# Designing a minibinder for a Lactococcus prophage protein

The starting design is an 85-residue helical minibinder that sits against a mostly loop-built surface of a Lactococcus prophage protein.

Target: MQAKYRGQLVEVWKISHRPIRETWVRHAFEQERLSWNEWNKNVLNFESISGDLALVGDFLIQKDGRRFHVVSRENVQRDLVFIDTEANYKIGN

Starting binder: NPQYEGMTEEQWEKLEEQVLERIRKIMAARGDKNVDLAKAREILDALRDNPNADIDAVVAQLAPVMNGDAQAARRILIAYFGFPQ

The predicted pose of the binder on its target:
């Protein structure tokens, strides 16, 4: 799924335990750049410069194809502008 | 009830160390390398002894350690101690 974040195009994943359709997310788990927290299954561990936490229902974004950031579910309407394309919708994004 | 009820001393110490390290990382990323982790530890130890803890009260105690960021403090408590979102 794609959106604008601070005017920049980013890849977005709504953090959940549903089957992951996003290839970049599956790769990130395979590379151990993402993992589920051992103490709480609703917490996603990820490589972050800020040290921020990611929870189920938040939005993980990938910037420049490399760096992860989190937009909380409380801030999604403020911080993300989703790109609505017919091709993305039909592919199941 | 919170997920920490009934933990052994060893289990609690491991959980507490992870929480303190997370606070340290968050604050270091914001340019604060002198975060009062001893105060944070006192707050967490008091939480351990209070299975009926009110998350708002604990947030009020922890937020000053995080330069007043109550939301960051709340998210830590949710993540590590099982408080509801």
């Amino acid at each position: 799924m794609q959106a604008k974040y601070r005017g920049q195009l980013v890849e977005v994943w709504k953090i959940s335990h549903r089957p992951i359709r996003e290839t970049w997310v599956r790769h990130a788990f395979e590379q151990e750049r993402l993992s589920w927290n051992e103490w709480n299954k609703n917490v996603l561990n990820f490589e972050s410069i800020s040290g921020d936490l990611a929870l189920v229902g938040d939005f993980l974004i990938q910037k420049d194809g490399r760096r992860f950031h989190v937009v909380s579910r409380e801030n999604v309407q403020r911080d993300l502008v989703f790109i609505d394309t017919e091709a993305n919708y039909k592919i199941g994004n | 009830n919170p997920q920490y009820e009934g933990m052994t001393e060893e289990q609690w110490e491991k959980l507490e160390e992870q929480v303190l390290e997370r606070i340290r990382k968050i604050m270091a990323a914001r340019g604060d390398k002198n975060v009062d982790l001893a105060k944070a530890r006192e707050i967490l130890d008091a939480l351990r002894d209070n299975p009926n803890a009110d998350i708002d009260a604990v947030v009020a105690q922890l937020a000053p350690v995080m330069n007043g960021d109550a939301q960051a403090a709340r998210r830590i408590l949710i993540a590590y101690f099982g408080f509801p979102q």

All structures and effects here are computed, not measured, and real binding may differ.

Binder helix 1 runs past target W39, S50, G51 and L53, while helix 4 meets target N40, L53, L55 and D58. The binder's last residue, Q85, rests against target R73. Residues belong to the binder unless labelled as the target's. Each mutant is made from, and compared with, the best design so far.

## Q11T, R22I, K25M, A79Y

Q: Q11 grazes target W39, and K25 target S50. R22 hydrogen-bonds to target G51's backbone and touches target L53, while A79's backbone bonds to target N40. What happens when all four change?

A: The predicted effect is negative, so the starting design stays. No reliable placement emerges. Tyrosine may crowd position 79, but no mutation is isolated.

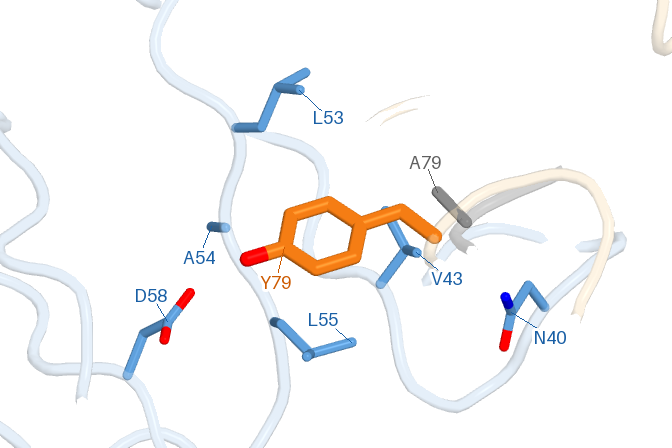
A79Y near target N40, L53 and L55, with the old side chain gray, the new one orange and target residues blue. Only one of the repeated predictions is pictured each time, with dashes for its possible hydrogen bonds; only those that persist from model to model count as bonds in the text.

## Q18R, I26Q, A29S

Q: Q18 lies against target W39, I26 against target G51 and A29 against target S50. How does this mutant fare?

A: It comes out ahead in the prediction and becomes the best design so far. Q26 and S29 hydrogen-bond to the backbone of target G51 and S50, respectively. R18 only brushes target W39, which Y80 now contacts. Polar groups probably suit the loop's exposed backbone, though the credit cannot be divided.

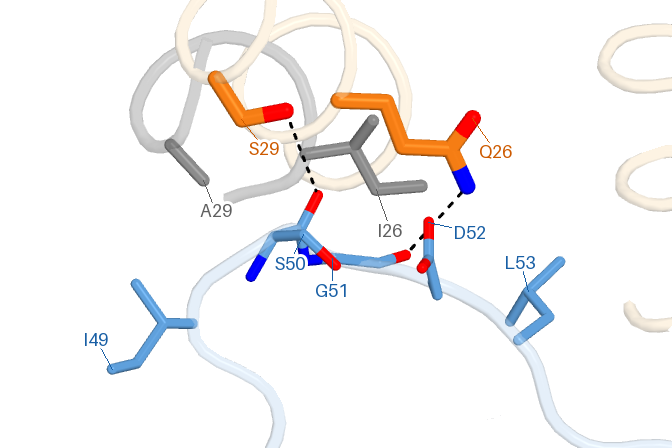
I26Q and A29S beside target S50 and G51.

## A79V

Q: A79 touches target L53 and bonds through its backbone to target N40. What does valine do here?

A: It is predicted to impair binding severely, leaving no dependable pose. With the backbone so close to the target, a branched side chain probably lacks room.

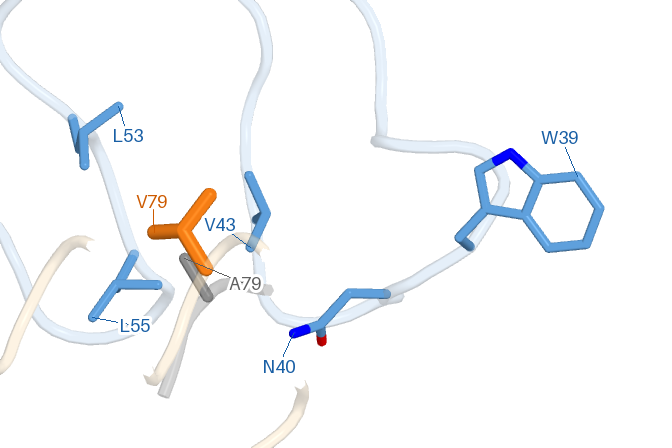
A79V among target N40, V43 and L53.

## R22A, K25R, I76V, Y80K

Q: R22 and K25 bond to the backbone of target G51 and S48, respectively. I76 touches target L53, and Y80 target W39. What follows from replacing them?

A: The mutant falls far behind in the prediction, and its position is uncertain. Shrinking I76 and charging position 80 may weaken the nonpolar contacts.

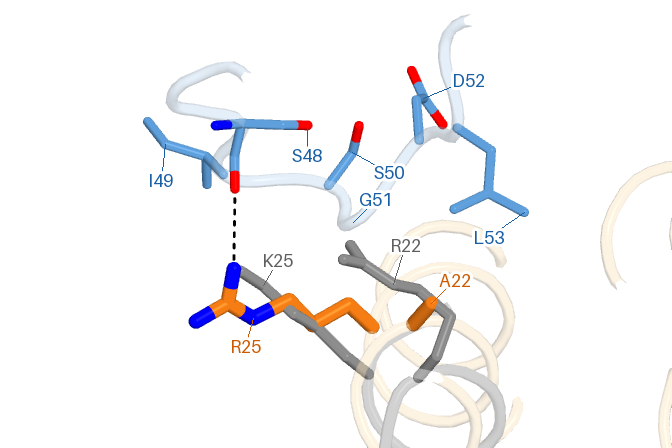
K25R and R22A along target S48 to L53.

## Q71Y

Q: Q71 only skims target S72, E74 and N75. How does tyrosine compare?

A: The change is expected to reduce affinity. Y71 contacts target S72 and hydrogen-bonds to target E74, but I76 loses target L53, A79 its bond to target N40, and Y80 target W39. The gain at the edge seems to shift helix 4 off more valuable contacts.

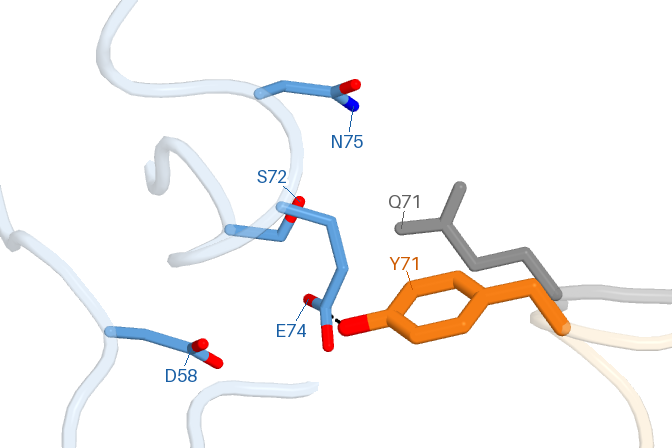
Q71Y near target S72, E74 and N75.

## R22Y, A79W, Y80I, Q85I

Q: R22 and A79 touch target L53, Y80 touches target W39, and Q85 bonds to target V56's backbone. What if all become large hydrophobic residues?

A: The predicted effect is strongly negative, with no trustworthy pose. Tryptophan at 79 is a likely culprit, since even valine is poorly tolerated there.

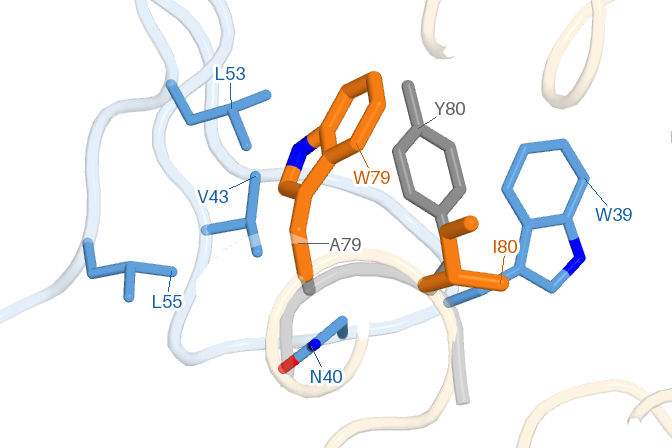
A79W and Y80I near target W39, N40 and L53.

## K25R, Q71R, A79L, Y80D

Q: K25 bonds to target S48, Q71 grazes target E74, A79 bonds to target N40 and Y80 touches target W39. What does this combination do?

A: It is predicted to destabilize the complex greatly, and the binder cannot be placed reliably. Leucine may overfill position 79, and aspartate is ill suited to nonpolar neighbours.

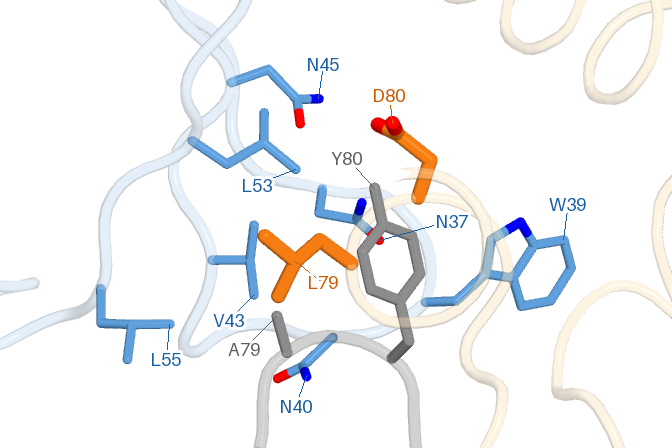
A79L and Y80D near target W39, N40 and L53.

## Q26N, Q71E, R75H

Q: Q26 bonds to target G51, and Q71 skims target E74. R75 bonds to target L53's backbone, lies against target L55 and forms salt bridges with target D58 and E74. How do the replacements fare?

A: They come out behind in the prediction. The binder sits differently, and none of the new residues keeps a lasting contact. Histidine probably lacks arginine's reach and dependable charge.

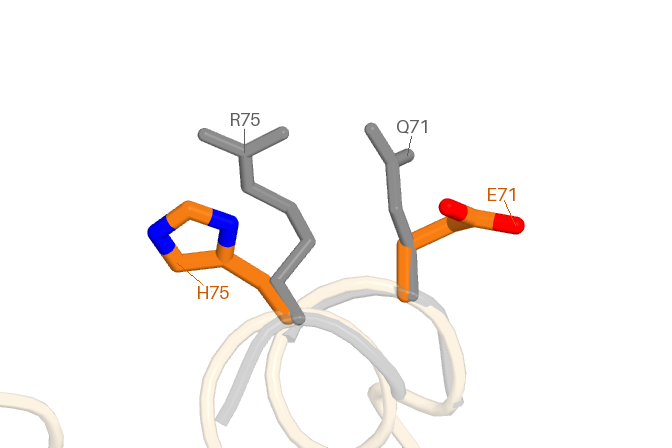
R75H and Q71E in superimposed models, with no target residues drawn.

## K25W, I76M, Y80F

Q: K25 bonds to target S48, I76 touches target L53 and Y80 touches target W39. What is expected of this mutant?

A: A sharp drop in affinity is expected, and no clear pose forms. Tryptophan may be too bulky beside the target loop, but the cause is unresolved.

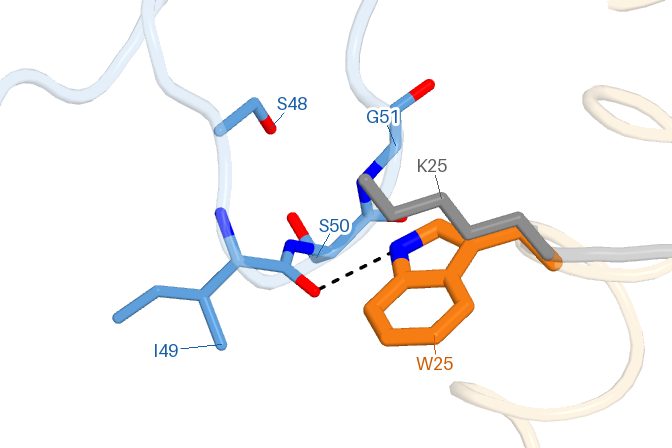
K25W beside target S48, S50 and G51.

## Q3L, Q26I, R75E, Y80H

Q: Q3 grazes target W39, which Y80 also touches. Q26 bonds to target G51, and R75 pairs with target D58 and E74. Where does this set lead?

A: The prediction puts it behind. In an altered pose, H80 makes a backbone hydrogen bond to target N40, while L3, I26 and E75 hold no stable contact. The target's acidic residues probably repel E75.

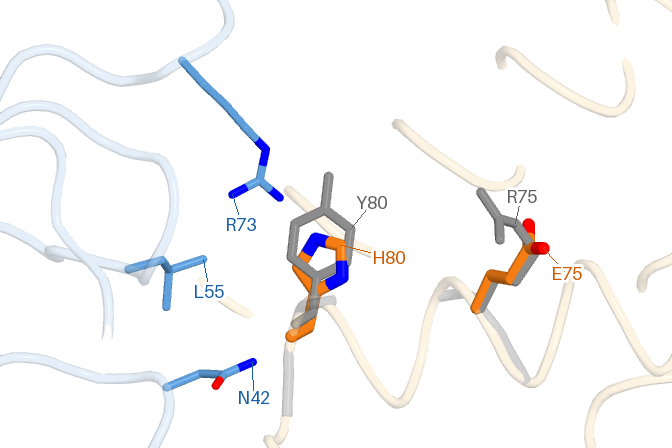
R75E and Y80H in superimposed models, with target N42, L55 and R73.

## K25H, Q26V, R75L, Q85Y

Q: K25, Q26, R75 and Q85 bond to the backbone of target S48, G51, L53 and V56, respectively. What happens when they change together?

A: Binding is predicted to be badly impaired, with no settled placement. Valine and leucine side chains cannot hydrogen-bond, which may explain part of the loss.

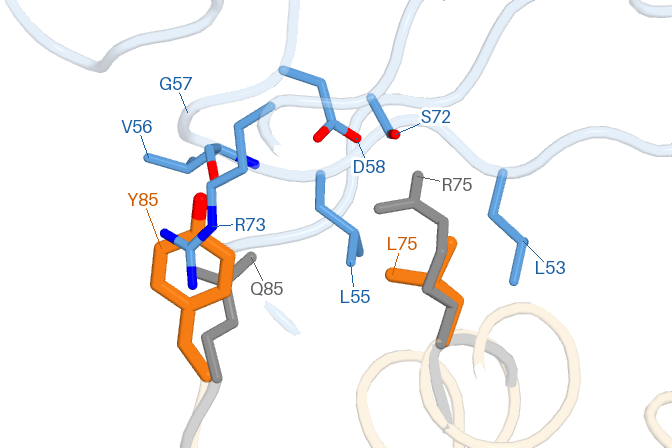
R75L and Q85Y in superimposed models, near target L55, V56, D58 and R73.

## Q26L

Q: Q26 rests on target G51 and bonds to its backbone. What does the similarly sized leucine do?

A: The predicted effect is very negative, and the pose becomes unreliable. The amide's hydrogen bond probably matters. Shape may count too, since the starting design docks with isoleucine here.

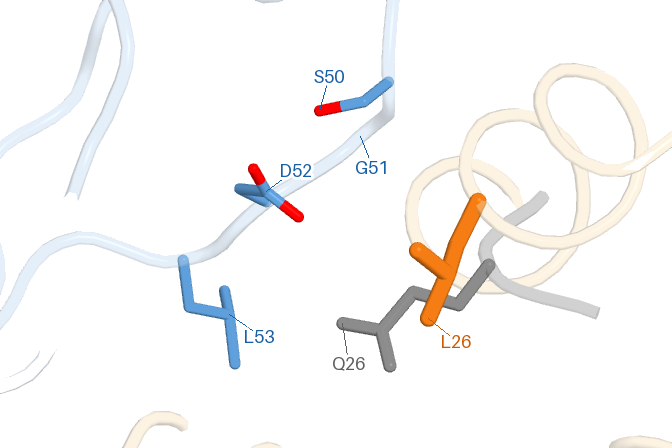
Q26L beside target S50, G51 and L53.

## Q26N, Q71D, R75P, I76V

Q: Q26 bonds to target G51, Q71 skims target E74, R75 pairs with target D58 and I76 touches target L53. How does this mutant compare?

A: It is predicted to destabilize the complex. The pose changes, and none of the new residues stays in contact. Proline removes the salt bridges and may distort helix 4.

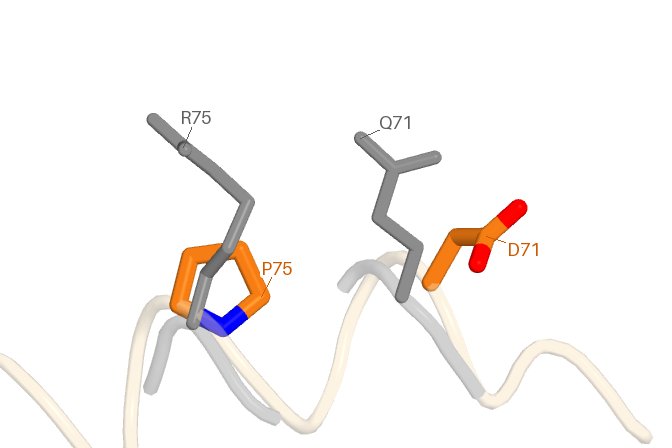
R75P and Q71D in superimposed models, with no target residues drawn.

## R22S, Q26D, Q71E, Q85M

Q: R22 and Q26 bond to target G51, Q71 grazes target E74 and Q85 bonds to target V56. What do these mutations bring?

A: Affinity is expected to fall. S22 and D26 only brush the target loop, and K25 loses its bond to target S48. E71 sits against the like-charged target E74. M85 meets target N42 and L55, and Q3 meets target W39, apparently too little to compensate.

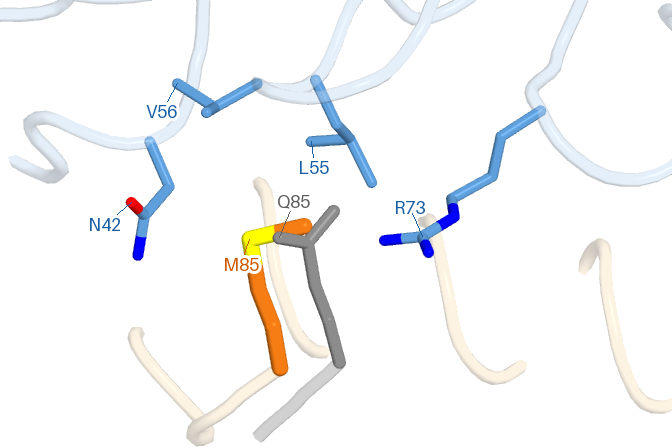
Q85M near target N42, L55, V56 and R73.

## R22T

Q: R22 bonds to target G51's backbone and lies against target G51 and L53. What happens with threonine alone?

A: It is predicted to improve binding greatly, giving a new best design so far. T22 touches these residues only lightly, but Q26 gains a backbone-to-backbone hydrogen bond with target S50. K25 and S29 lose their hydrogen bonds, and Y80 leaves target W39. The contacts do not fully explain the gain. Threonine may let helix 1 settle better, although alanine and serine bring no overall benefit in their combinations.

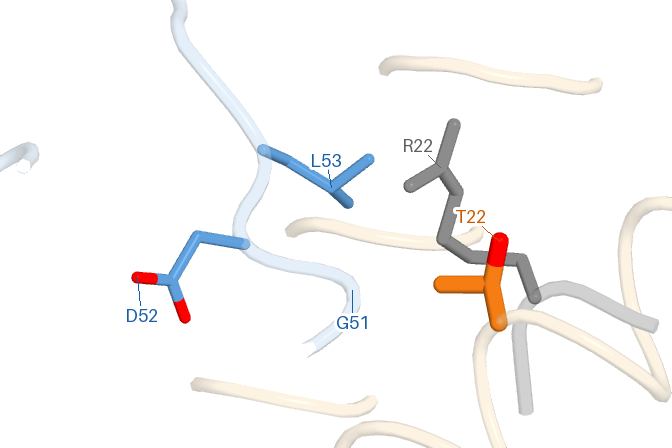
R22T beside target G51, D52 and L53.

## K25E, S29N, I76F

Q: K25 rests against target G51, S29 against target S50 and I76 against target L53. How does this trio fare?

A: It lands far behind in the prediction, without a credible pose. Phenylalanine may crowd target L53, or the target's acidic surface may disfavor E25.

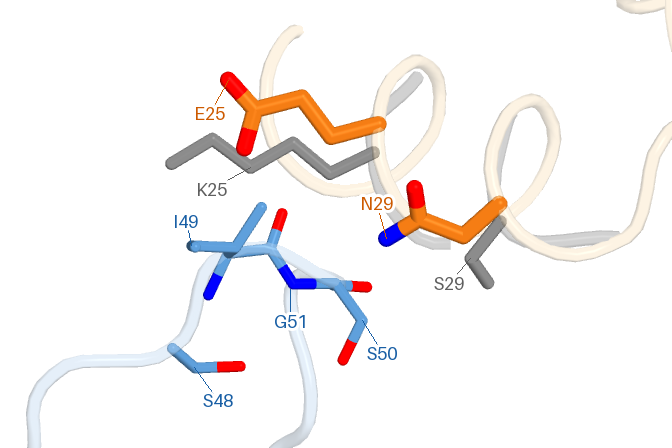
K25E and S29N in superimposed models, along target S48 to G51.

## Q26E, S29V, Y80N

Q: Q26 bonds to target S50 and G51, S29 touches target S50, and Y80 now touches target L53. What does replacing them do?

A: It is expected to reduce affinity steeply, and the placement is uncertain. Glutamate cannot donate glutamine's side-chain hydrogen bond, and asparagine likely covers leucine poorly.

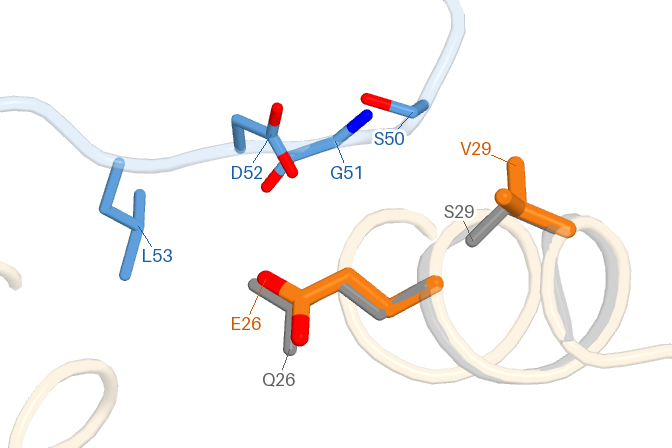
Q26E and S29V in superimposed models, near target S50 and G51.

## M7F, L44F, D49A, Y80F

Q: M7, in a loop, and L44 and D49, in helix 2, make no lasting target contact. Y80 touches target L53. What is the result of these mutations?

A: They are predicted to stabilize the complex and are kept. F7, Q3, K14 and L15 now contact target W39, while F80 stays against target L53. F44 and A49 remain off the interface, and Q71 loses a hydrogen bond to target E74. Enclosing the tryptophan probably helps, though no mutation is isolated.

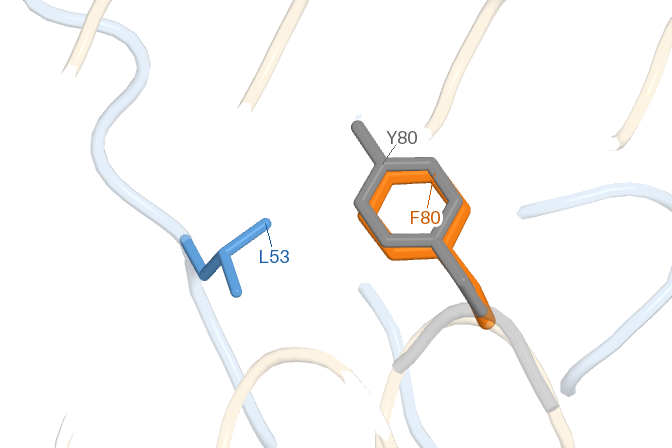
Y80F beside target L53.

## The resulting design

The best design overall carries M7F, Q18R, R22T, I26Q, A29S, L44F, D49A and Y80F. It comes out far ahead of the start in the prediction, with a confidently modelled interface.

Final binder: NPQYEGFTEEQWEKLEERVLETIRKQMASRGDKNVDLAKAREIFDALRANPNADIDAVVAQLAPVMNGDAQAARRILIAFFGFPQ

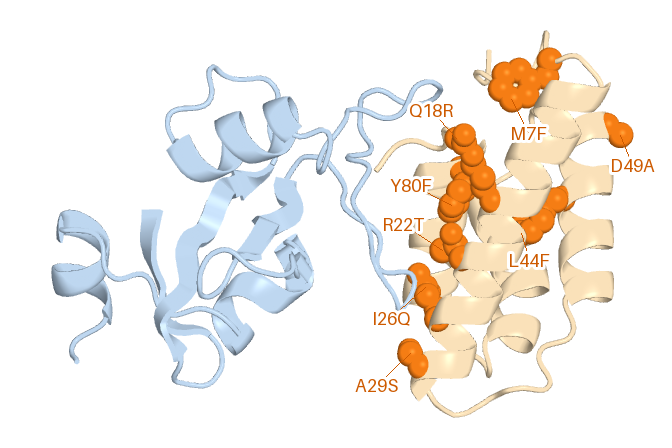
The whole final complex, with the target pale blue, the binder pale orange and side chains that differ from the start as orange spheres.

## What this target wants

The predictions favor surrounding target W39 with aromatic and aliphatic groups, from F7, L15, Q3, K14 and R18, the last also pairing with target E38. Along target S50 and G51, they favor threonine at 22, a hydrogen-bonding glutamine at 26 and a small residue at 29, with K25 alongside.

On helix 4, they favor arginine at 75 for target D58 and nonpolar I76 and F80 for target L53. Alanine at 79 appears to let the backbone of I78 and A79 reach target N40. Q85 adds a bond to target V56's backbone.

The clearest things to avoid, each tested alone, are valine at 79, leucine at 26 and tyrosine at 71. Combined mutations also argue, less directly, against other bulky residues at 79, losing R75, and placing acidic side chains near target D58 and E74.